# A nanobody against a Berkelbacteria DUF4145 protein

The target is a DUF4145 domain-containing protein from Berkelbacteria bacterium.

Target sequence: MMKFLLGLLGFKSRSNFKKVDWLAVDVKLRQFNQMSLSADQATKKQLLIQADNLVDQILKQSSTRGQTMGERLKALRSILPSKLYSRLWQAHIKRNELVHESDSFVADWEIQKHLQSFKEAIEYLRGR

Starting nanobody, numbered sequentially rather than by an antibody scheme: QVQLQESGGGLVQAGGSLRLSCAASGTIGRINVMGWYRQAPGKEREFVAAIIRDGIAAYADSVKGRFTISRDNAKNTVYLQMNSLKPEDTAVYYCAVTVKDRDDGRWRYYWGQGTQVTVSS

The two are predicted to dock like this:
Amino acid sequence: MMKFLLGLLGFKSRSNFKKVDWLAVDVKLRQFNQMSLSADQATKKQLLIQADNLVDQILKQSSTRGQTMGERLKALRSILPSKLYSRLWQAHIKRNELVHESDSFVADWEIQKHLQSFKEAIEYLRGR
Amino acid sequence: QVQLQESGGGLVQAGGSLRLSCAASGTIGRINVMGWYRQAPGKEREFVAAIIRDGIAAYADSVKGRFTISRDNAKNTVYLQMNSLKPEDTAVYYCAVTVKDRDDGRWRYYWGQGTQVTVSS
Repeated sequence: MMKFLLGLLGFKSRSNFKKVDWLAVDVKLRQFNQMSLSADQATKKQLLIQADNLVDQILKQSSTRGQTMGERLKALRSILPSKLYSRLWQAHIKRNELVHESDSFVADWEIQKHLQSFKEAIEYLRGR
Repeated sequence: QVQLQESGGGLVQAGGSLRLSCAASGTIGRINVMGWYRQAPGKEREFVAAIIRDGIAAYADSVKGRFTISRDNAKNTVYLQMNSLKPEDTAVYYCAVTVKDRDDGRWRYYWGQGTQVTVSS
């Protein structure tokens, strides 16, 4: 009975991106652009970690489903175009690698690739 | 409904300093971002600086190193310390904030009426 009512609610996967503080997002995106100019590996790693966290902050503010970041990211499969979703997930995997491997390296091309993936996902969600 | 009151503008010689203040009042929810924009005659409004409740701040390239943004959360007030002012900083400076609407949970943008800053050579 309770499961039946929830099953009726296909809409329960709805996220409301109008609840996001988009000005705060813009402040952080400006900070990321400035960080991307650094030659320092620690700054480059922090950039990707912070961009990944920003995506999750957007998901939390929009009430996107999931109790963990991984679950919230999986919910984006039904929201994002499939190629953008794949690129976002690849960026998240790289961020996890940087957090868990103290001797990891991030090349300039990887920074630009994944930063672009995060930015495109964020801009797609803004338009929703 | 939020009301923003800017103060601290005026006329100053190049190389001088000014400190802008903006106090938010009214029936308000949580203020997350507080910031400053400016508009010179014949130009579009442009970003100057903003600060999030958690202290993260960003600056336009043209003012970085010369301007410092800070906030007093207890007074719902944001400050812009403007040092080494140049004639090209001449503009109307607008305060802006984001406030979470209690009724629908959306973040709303509010703007002040602006304060004139004039930098003479």

All structures and binding outcomes here are computed predictions, not measurements.

## CDR1 and CDR3 around target Asp21

Changing binder Asn32 to Thr gives a mutant that is predicted to bind far more weakly than its parent, the starting design. Asn32, in CDR1, rests against target Asp21 and hydrogen bonds to it. The shorter, branched Thr may be unable to reach the carboxylate as the amide does, but the mutant has no reliable modelled pose in which to check this.

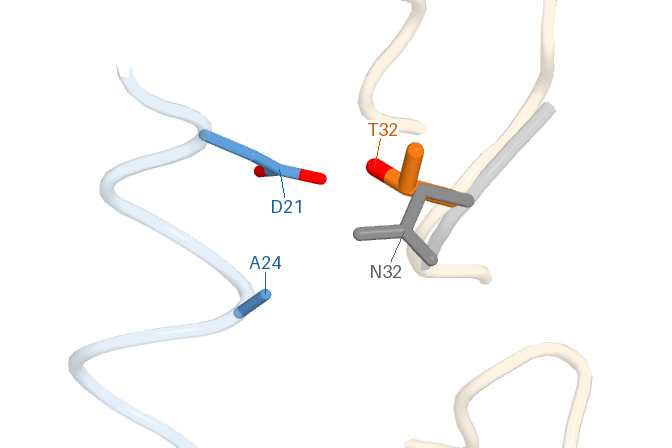
Asn32 to Thr, overlaid on the parent's pose, with the old side chain in gray, the new one in orange and target Asp21 and Ala24 in blue. Each close-up shows one of several predicted models, with close polar atoms joined by dashes; the discussion ignores those that don't recur across predictions.

Binder Trp107 to Asn, in CDR3, comes out far behind in the prediction. The parent's Trp hydrogen bonds to the backbone of target Lys19 and lies against Val20 and Asp21. Asn probably offers too little surface to replace the ring, although the mutant cannot be placed on the target with confidence.

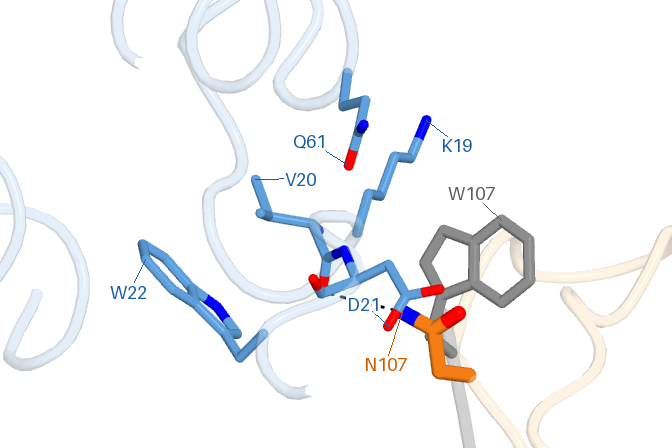
Trp107 to Asn, with target Lys19, Val20, Asp21, Trp22 and Gln61.

Binder Trp107 to Lys is also predicted to bind far more weakly, again without a dependable pose. A positive charge near target Asp21 might look attractive, but a flexible chain seems a poor substitute for a broad, rigid ring. The starting design remains the parent.

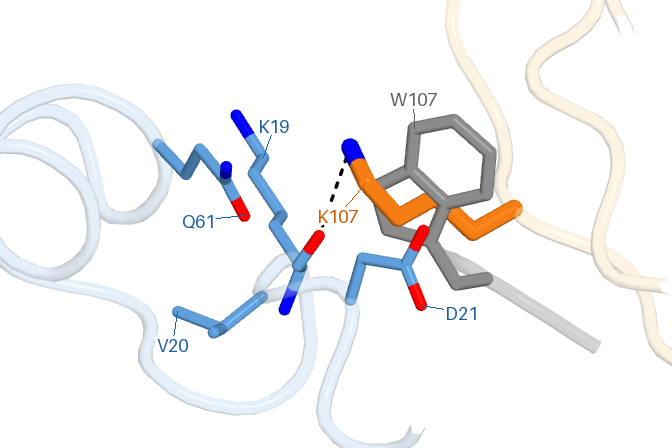
Trp107 to Lys, with target Lys19, Val20, Asp21 and Gln61.

## CDR2 and CDR1 along the target helix

With binder Ala57 to Leu, the mutant is predicted to bind more tightly and becomes the parent. Ala57, in CDR2, only grazes target Val27, while Leu brushes both Val27 and Gln31. Binder Lys64, in the framework, also gains packing against target Gln34. The larger side chain may improve the fit at the edge of the interface, though such light contacts explain the gain only in part.

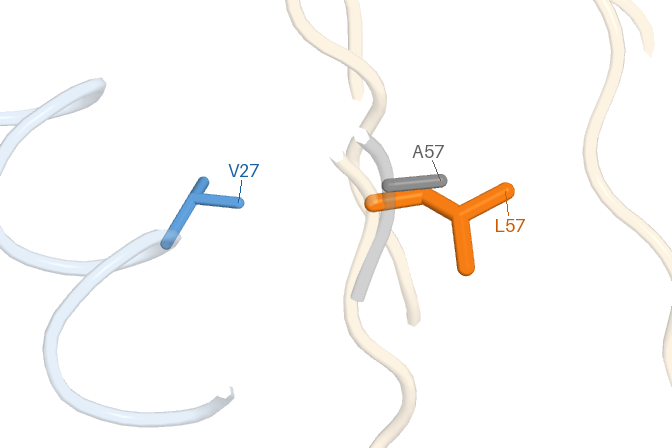
Ala57 to Leu, with target Val27.

Next door, binder Ala58 to Leu comes out behind in the prediction. Ala58 already sits against target Val27 and Arg30, and Leu keeps both while adding Gln31. Elsewhere, binder Ala50 meets target Val27 and binder Asp54 forms a salt bridge with target Lys28, but binder Lys64 loses its packing on target Gln34. The bulk may be nudging the nanobody into a less favorable seat, despite the added contacts. Ala58 stays.

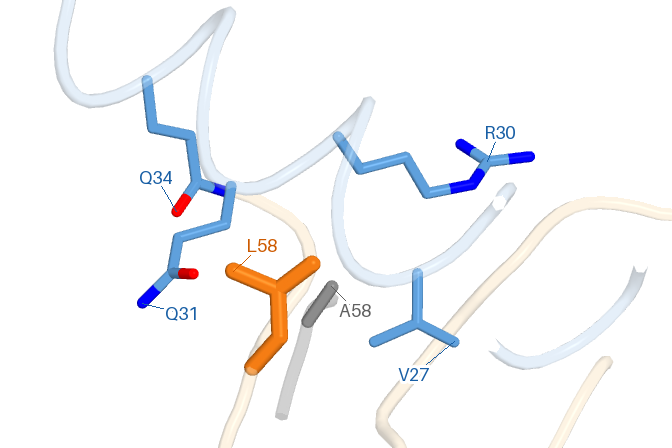
Ala58 to Leu, with target Val27, Arg30, Gln31 and Gln34.

Binder Val33 to Ile is predicted to bind far more weakly. Val33, in CDR1, nestles against target Leu23 and Ala24, a small nonpolar patch. Ile keeps the chemistry and adds just one carbon, which suggests there is little spare room. The mutant's pose is too uncertain to show a specific clash.

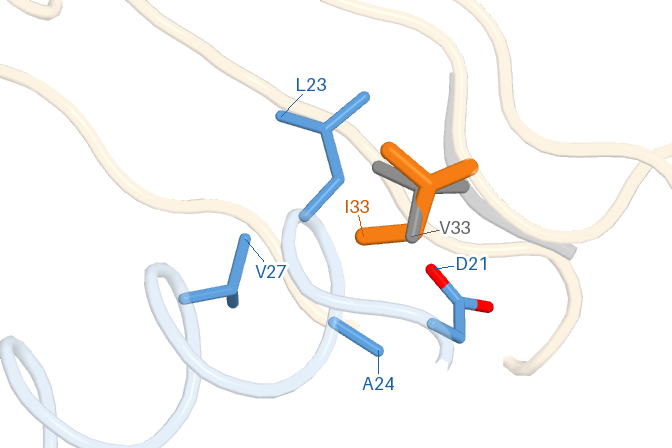
Val33 to Ile, with target Asp21, Leu23, Ala24 and Val27.

## CDR3 beside target Lys18 to Leu23

Changing binder Arg106 to Glu puts the mutant ahead in the prediction. In the parent, Arg106 only skims target Lys19, whereas Glu lies against both Lys18 and Lys19. No salt bridge appears, but replacing a positive charge with a negative one beside two lysines plausibly turns repulsion into attraction. The gain comes even though binder Lys64 loses its packing on target Gln34. The parent now carries Leu57 and Glu106.

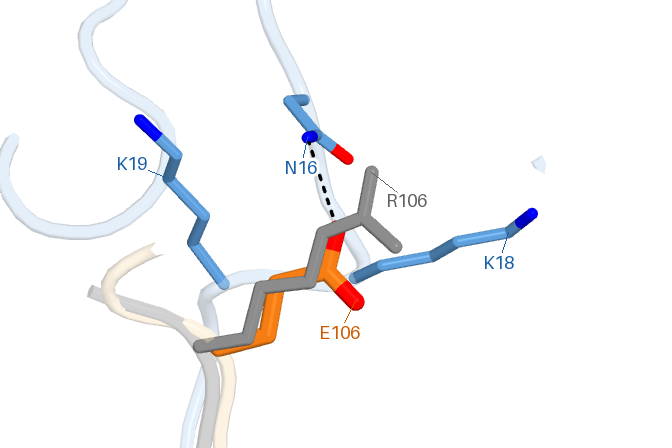
Arg106 to Glu, with target Asn16, Lys18 and Lys19.

Binder Tyr109 to Arg is predicted to bind more weakly. Tyr109 leans on target Leu23 and hydrogen bonds to the backbone of Trp22. Arg still touches Leu23 but loses the hydrogen bond, a likely cause of the drop. A charged chain may also suit the leucine less well than a ring does.

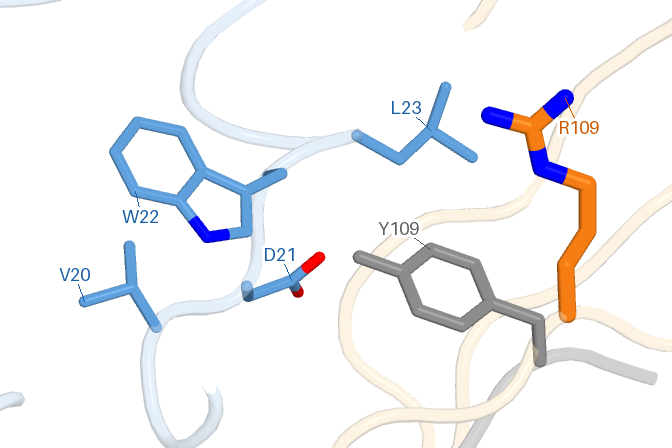
Tyr109 to Arg, with target Val20, Asp21, Trp22 and Leu23.

Binder Glu106 to Asp comes out about level with the parent in the prediction. The shorter acid trades packing on target Lys18 and Lys19 for a salt bridge with Lys19, and binder Asp104 gains a backbone hydrogen bond to that same lysine. Negative charge seems to matter more here than the exact contact. The parent keeps Glu106.

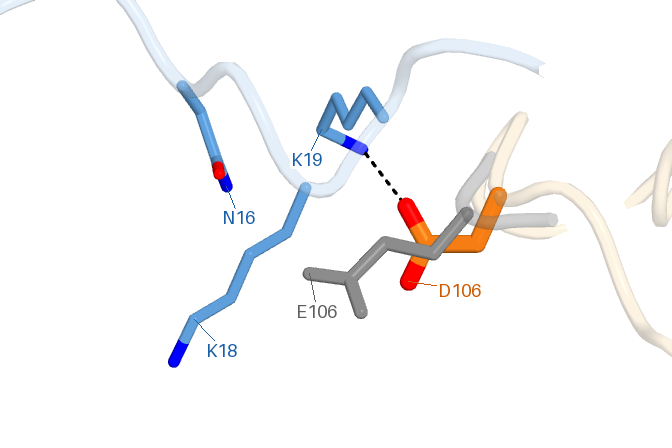
Glu106 to Asp, with target Asn16, Lys18 and Lys19.

With binder Glu106 to Lys, the mutant falls far behind in the prediction. Packing against target Lys18 and Lys19 dwindles to a glancing contact with Lys19. Charge repulsion would fit the whole series, since both acids fare better here than Arg or Lys.

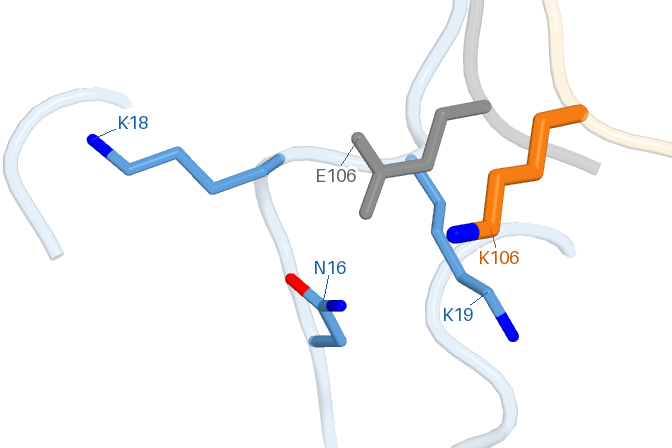
Glu106 to Lys, with target Asn16, Lys18 and Lys19.

Binder Trp107 to Tyr is predicted to bind more tightly, and Tyr107 joins Leu57 and Glu106 in the parent. Trp hydrogen bonds to the backbone of target Lys19 and covers Lys19, Val20 and Asp21. Tyr makes a backbone-to-backbone hydrogen bond with Lys19, stays against Asp21 and reaches target Gln61. The smaller ring may let the loop settle better while preserving a flat aromatic face.

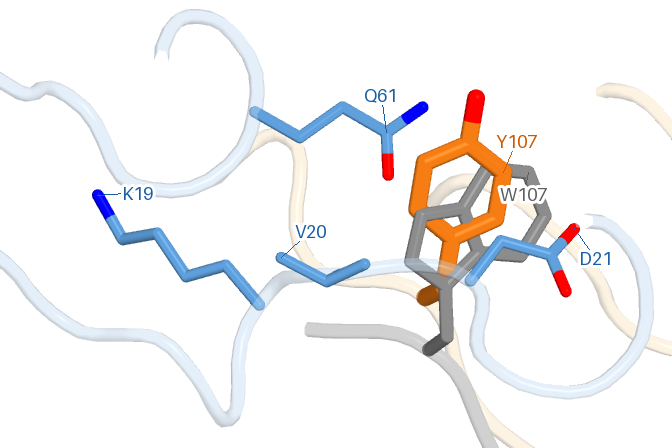
Trp107 to Tyr, with target Lys19, Val20, Asp21 and Gln61.

Binder Tyr107 to Arg comes out far behind in the prediction. Arg loses target Gln61, yet it hydrogen bonds to the Lys19 backbone and touches Lys19, Val20 and Asp21, much as Trp does. Contacts alone therefore do not explain so large a drop. Together with the Asn and Lys mutants, it points to a need for an aromatic ring, and a positive charge near the target's lysines may add to the cost.

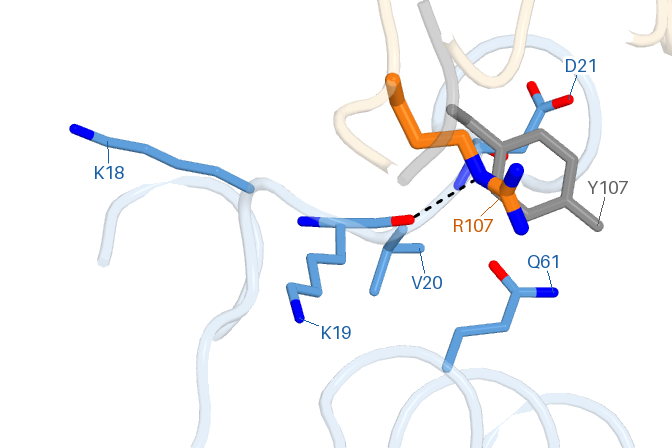
Tyr107 to Arg, with target Lys18, Lys19, Val20, Asp21 and Gln61.

## The helix face and target Asp21

Binder Ile52 to Thr is predicted to bind far more weakly. Ile52, in CDR2, spans target Ala24, Val27 and Lys28 on neighboring helical turns, while Thr reaches only Val27. Thr is branched like Ile but smaller and polar, so the loss probably reflects poorer hydrophobic coverage of the helix.

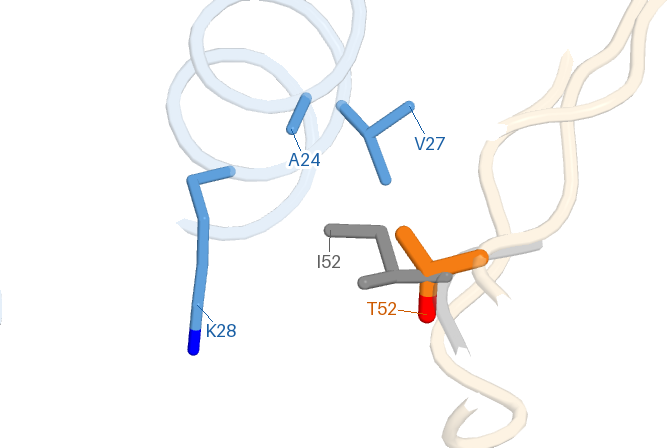
Ile52 to Thr, with target Ala24, Val27 and Lys28.

Changing binder Asn32 to Met leaves the mutant far behind in the prediction. The hydrogen bond to target Asp21 gives way to a faint touch, and the Met side chain has no donor to offer a carboxylate. Since Thr has a donor and also fares badly, this position seems to need both the polarity and the shape of Asn.

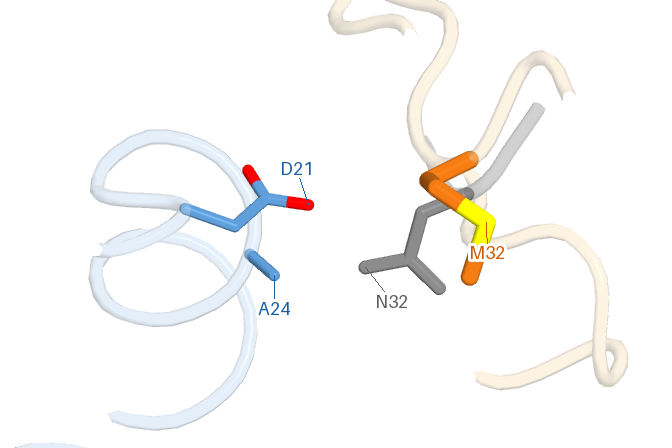
Asn32 to Met, with target Asp21 and Ala24.

Binder Thr98 to Ala, in CDR3, is predicted to bind more weakly. Thr98 hydrogen bonds to target Asp21 and touches both Asp21 and Leu23, while Ala retains only Leu23. Other loop contacts shift too. Binder Glu106 leaves target Lys19 for Lys18 and a hydrogen bond to Asn16, and binder Tyr107 loses target Gln61 while gaining a backbone hydrogen bond with Lys18. These new contacts apparently do not make up for the missing hydroxyl, and Thr98 stays.

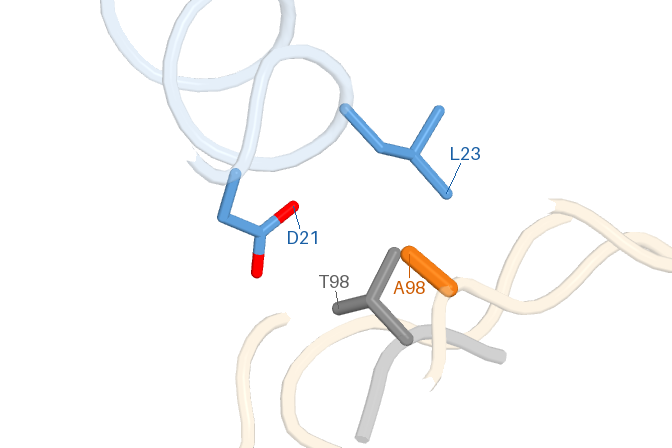
Thr98 to Ala, with target Asp21 and Leu23.

## The whole interface

The best design combines Ala57 to Leu, Arg106 to Glu and Trp107 to Tyr. It is predicted to bind far more tightly than the starting nanobody, with moderate confidence in the modelled interface.

Final sequence: QVQLQESGGGLVQAGGSLRLSCAASGTIGRINVMGWYRQAPGKEREFVAAIIRDGILAYADSVKGRFTISRDNAKNTVYLQMNSLKPEDTAVYYCAVTVKDRDDGEYRYYWGQGTQVTVSS

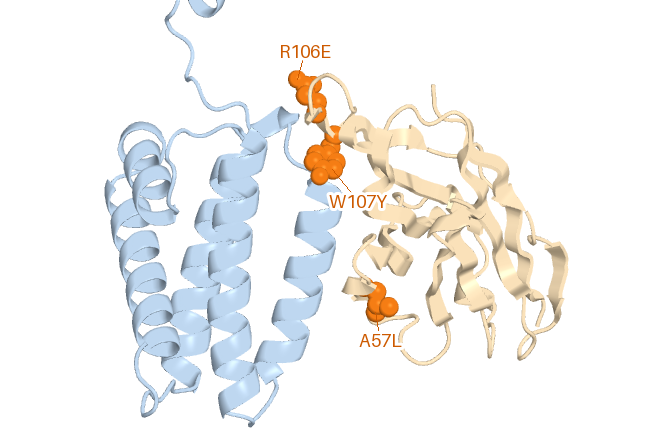
The final complex, with the target in pale blue, the binder in pale orange and the changed side chains Leu57, Glu106 and Tyr107 as orange spheres.

The predictions favor a binder that surrounds target Asp21, with hydrogen bonds from Asn32 and Thr98 and an aromatic ring at position 107, preferably Tyr. Beside target Lys18 and Lys19, they favor an acid at binder position 106, either Glu or Asp. Binder Tyr109 is preferred over Arg against target Leu23, where it also hydrogen bonds to the nearby backbone.

Along the target helix, the predictions favor closely sized nonpolar side chains: binder Val33 on target Leu23 and Ala24, Ile52 across Ala24, Val27 and Lys28, and a small Ala58 against Val27 and Arg30. There is room for Leu at binder position 57. Binder Phe47, Ile56 and Lys64 also contact the helix, but their importance is untested. The changes to avoid are positive charge at binder positions 106, 107 or 109, extra bulk at 33 or 58, a small polar residue at 52 or 107, and loss of either hydrogen bond to target Asp21.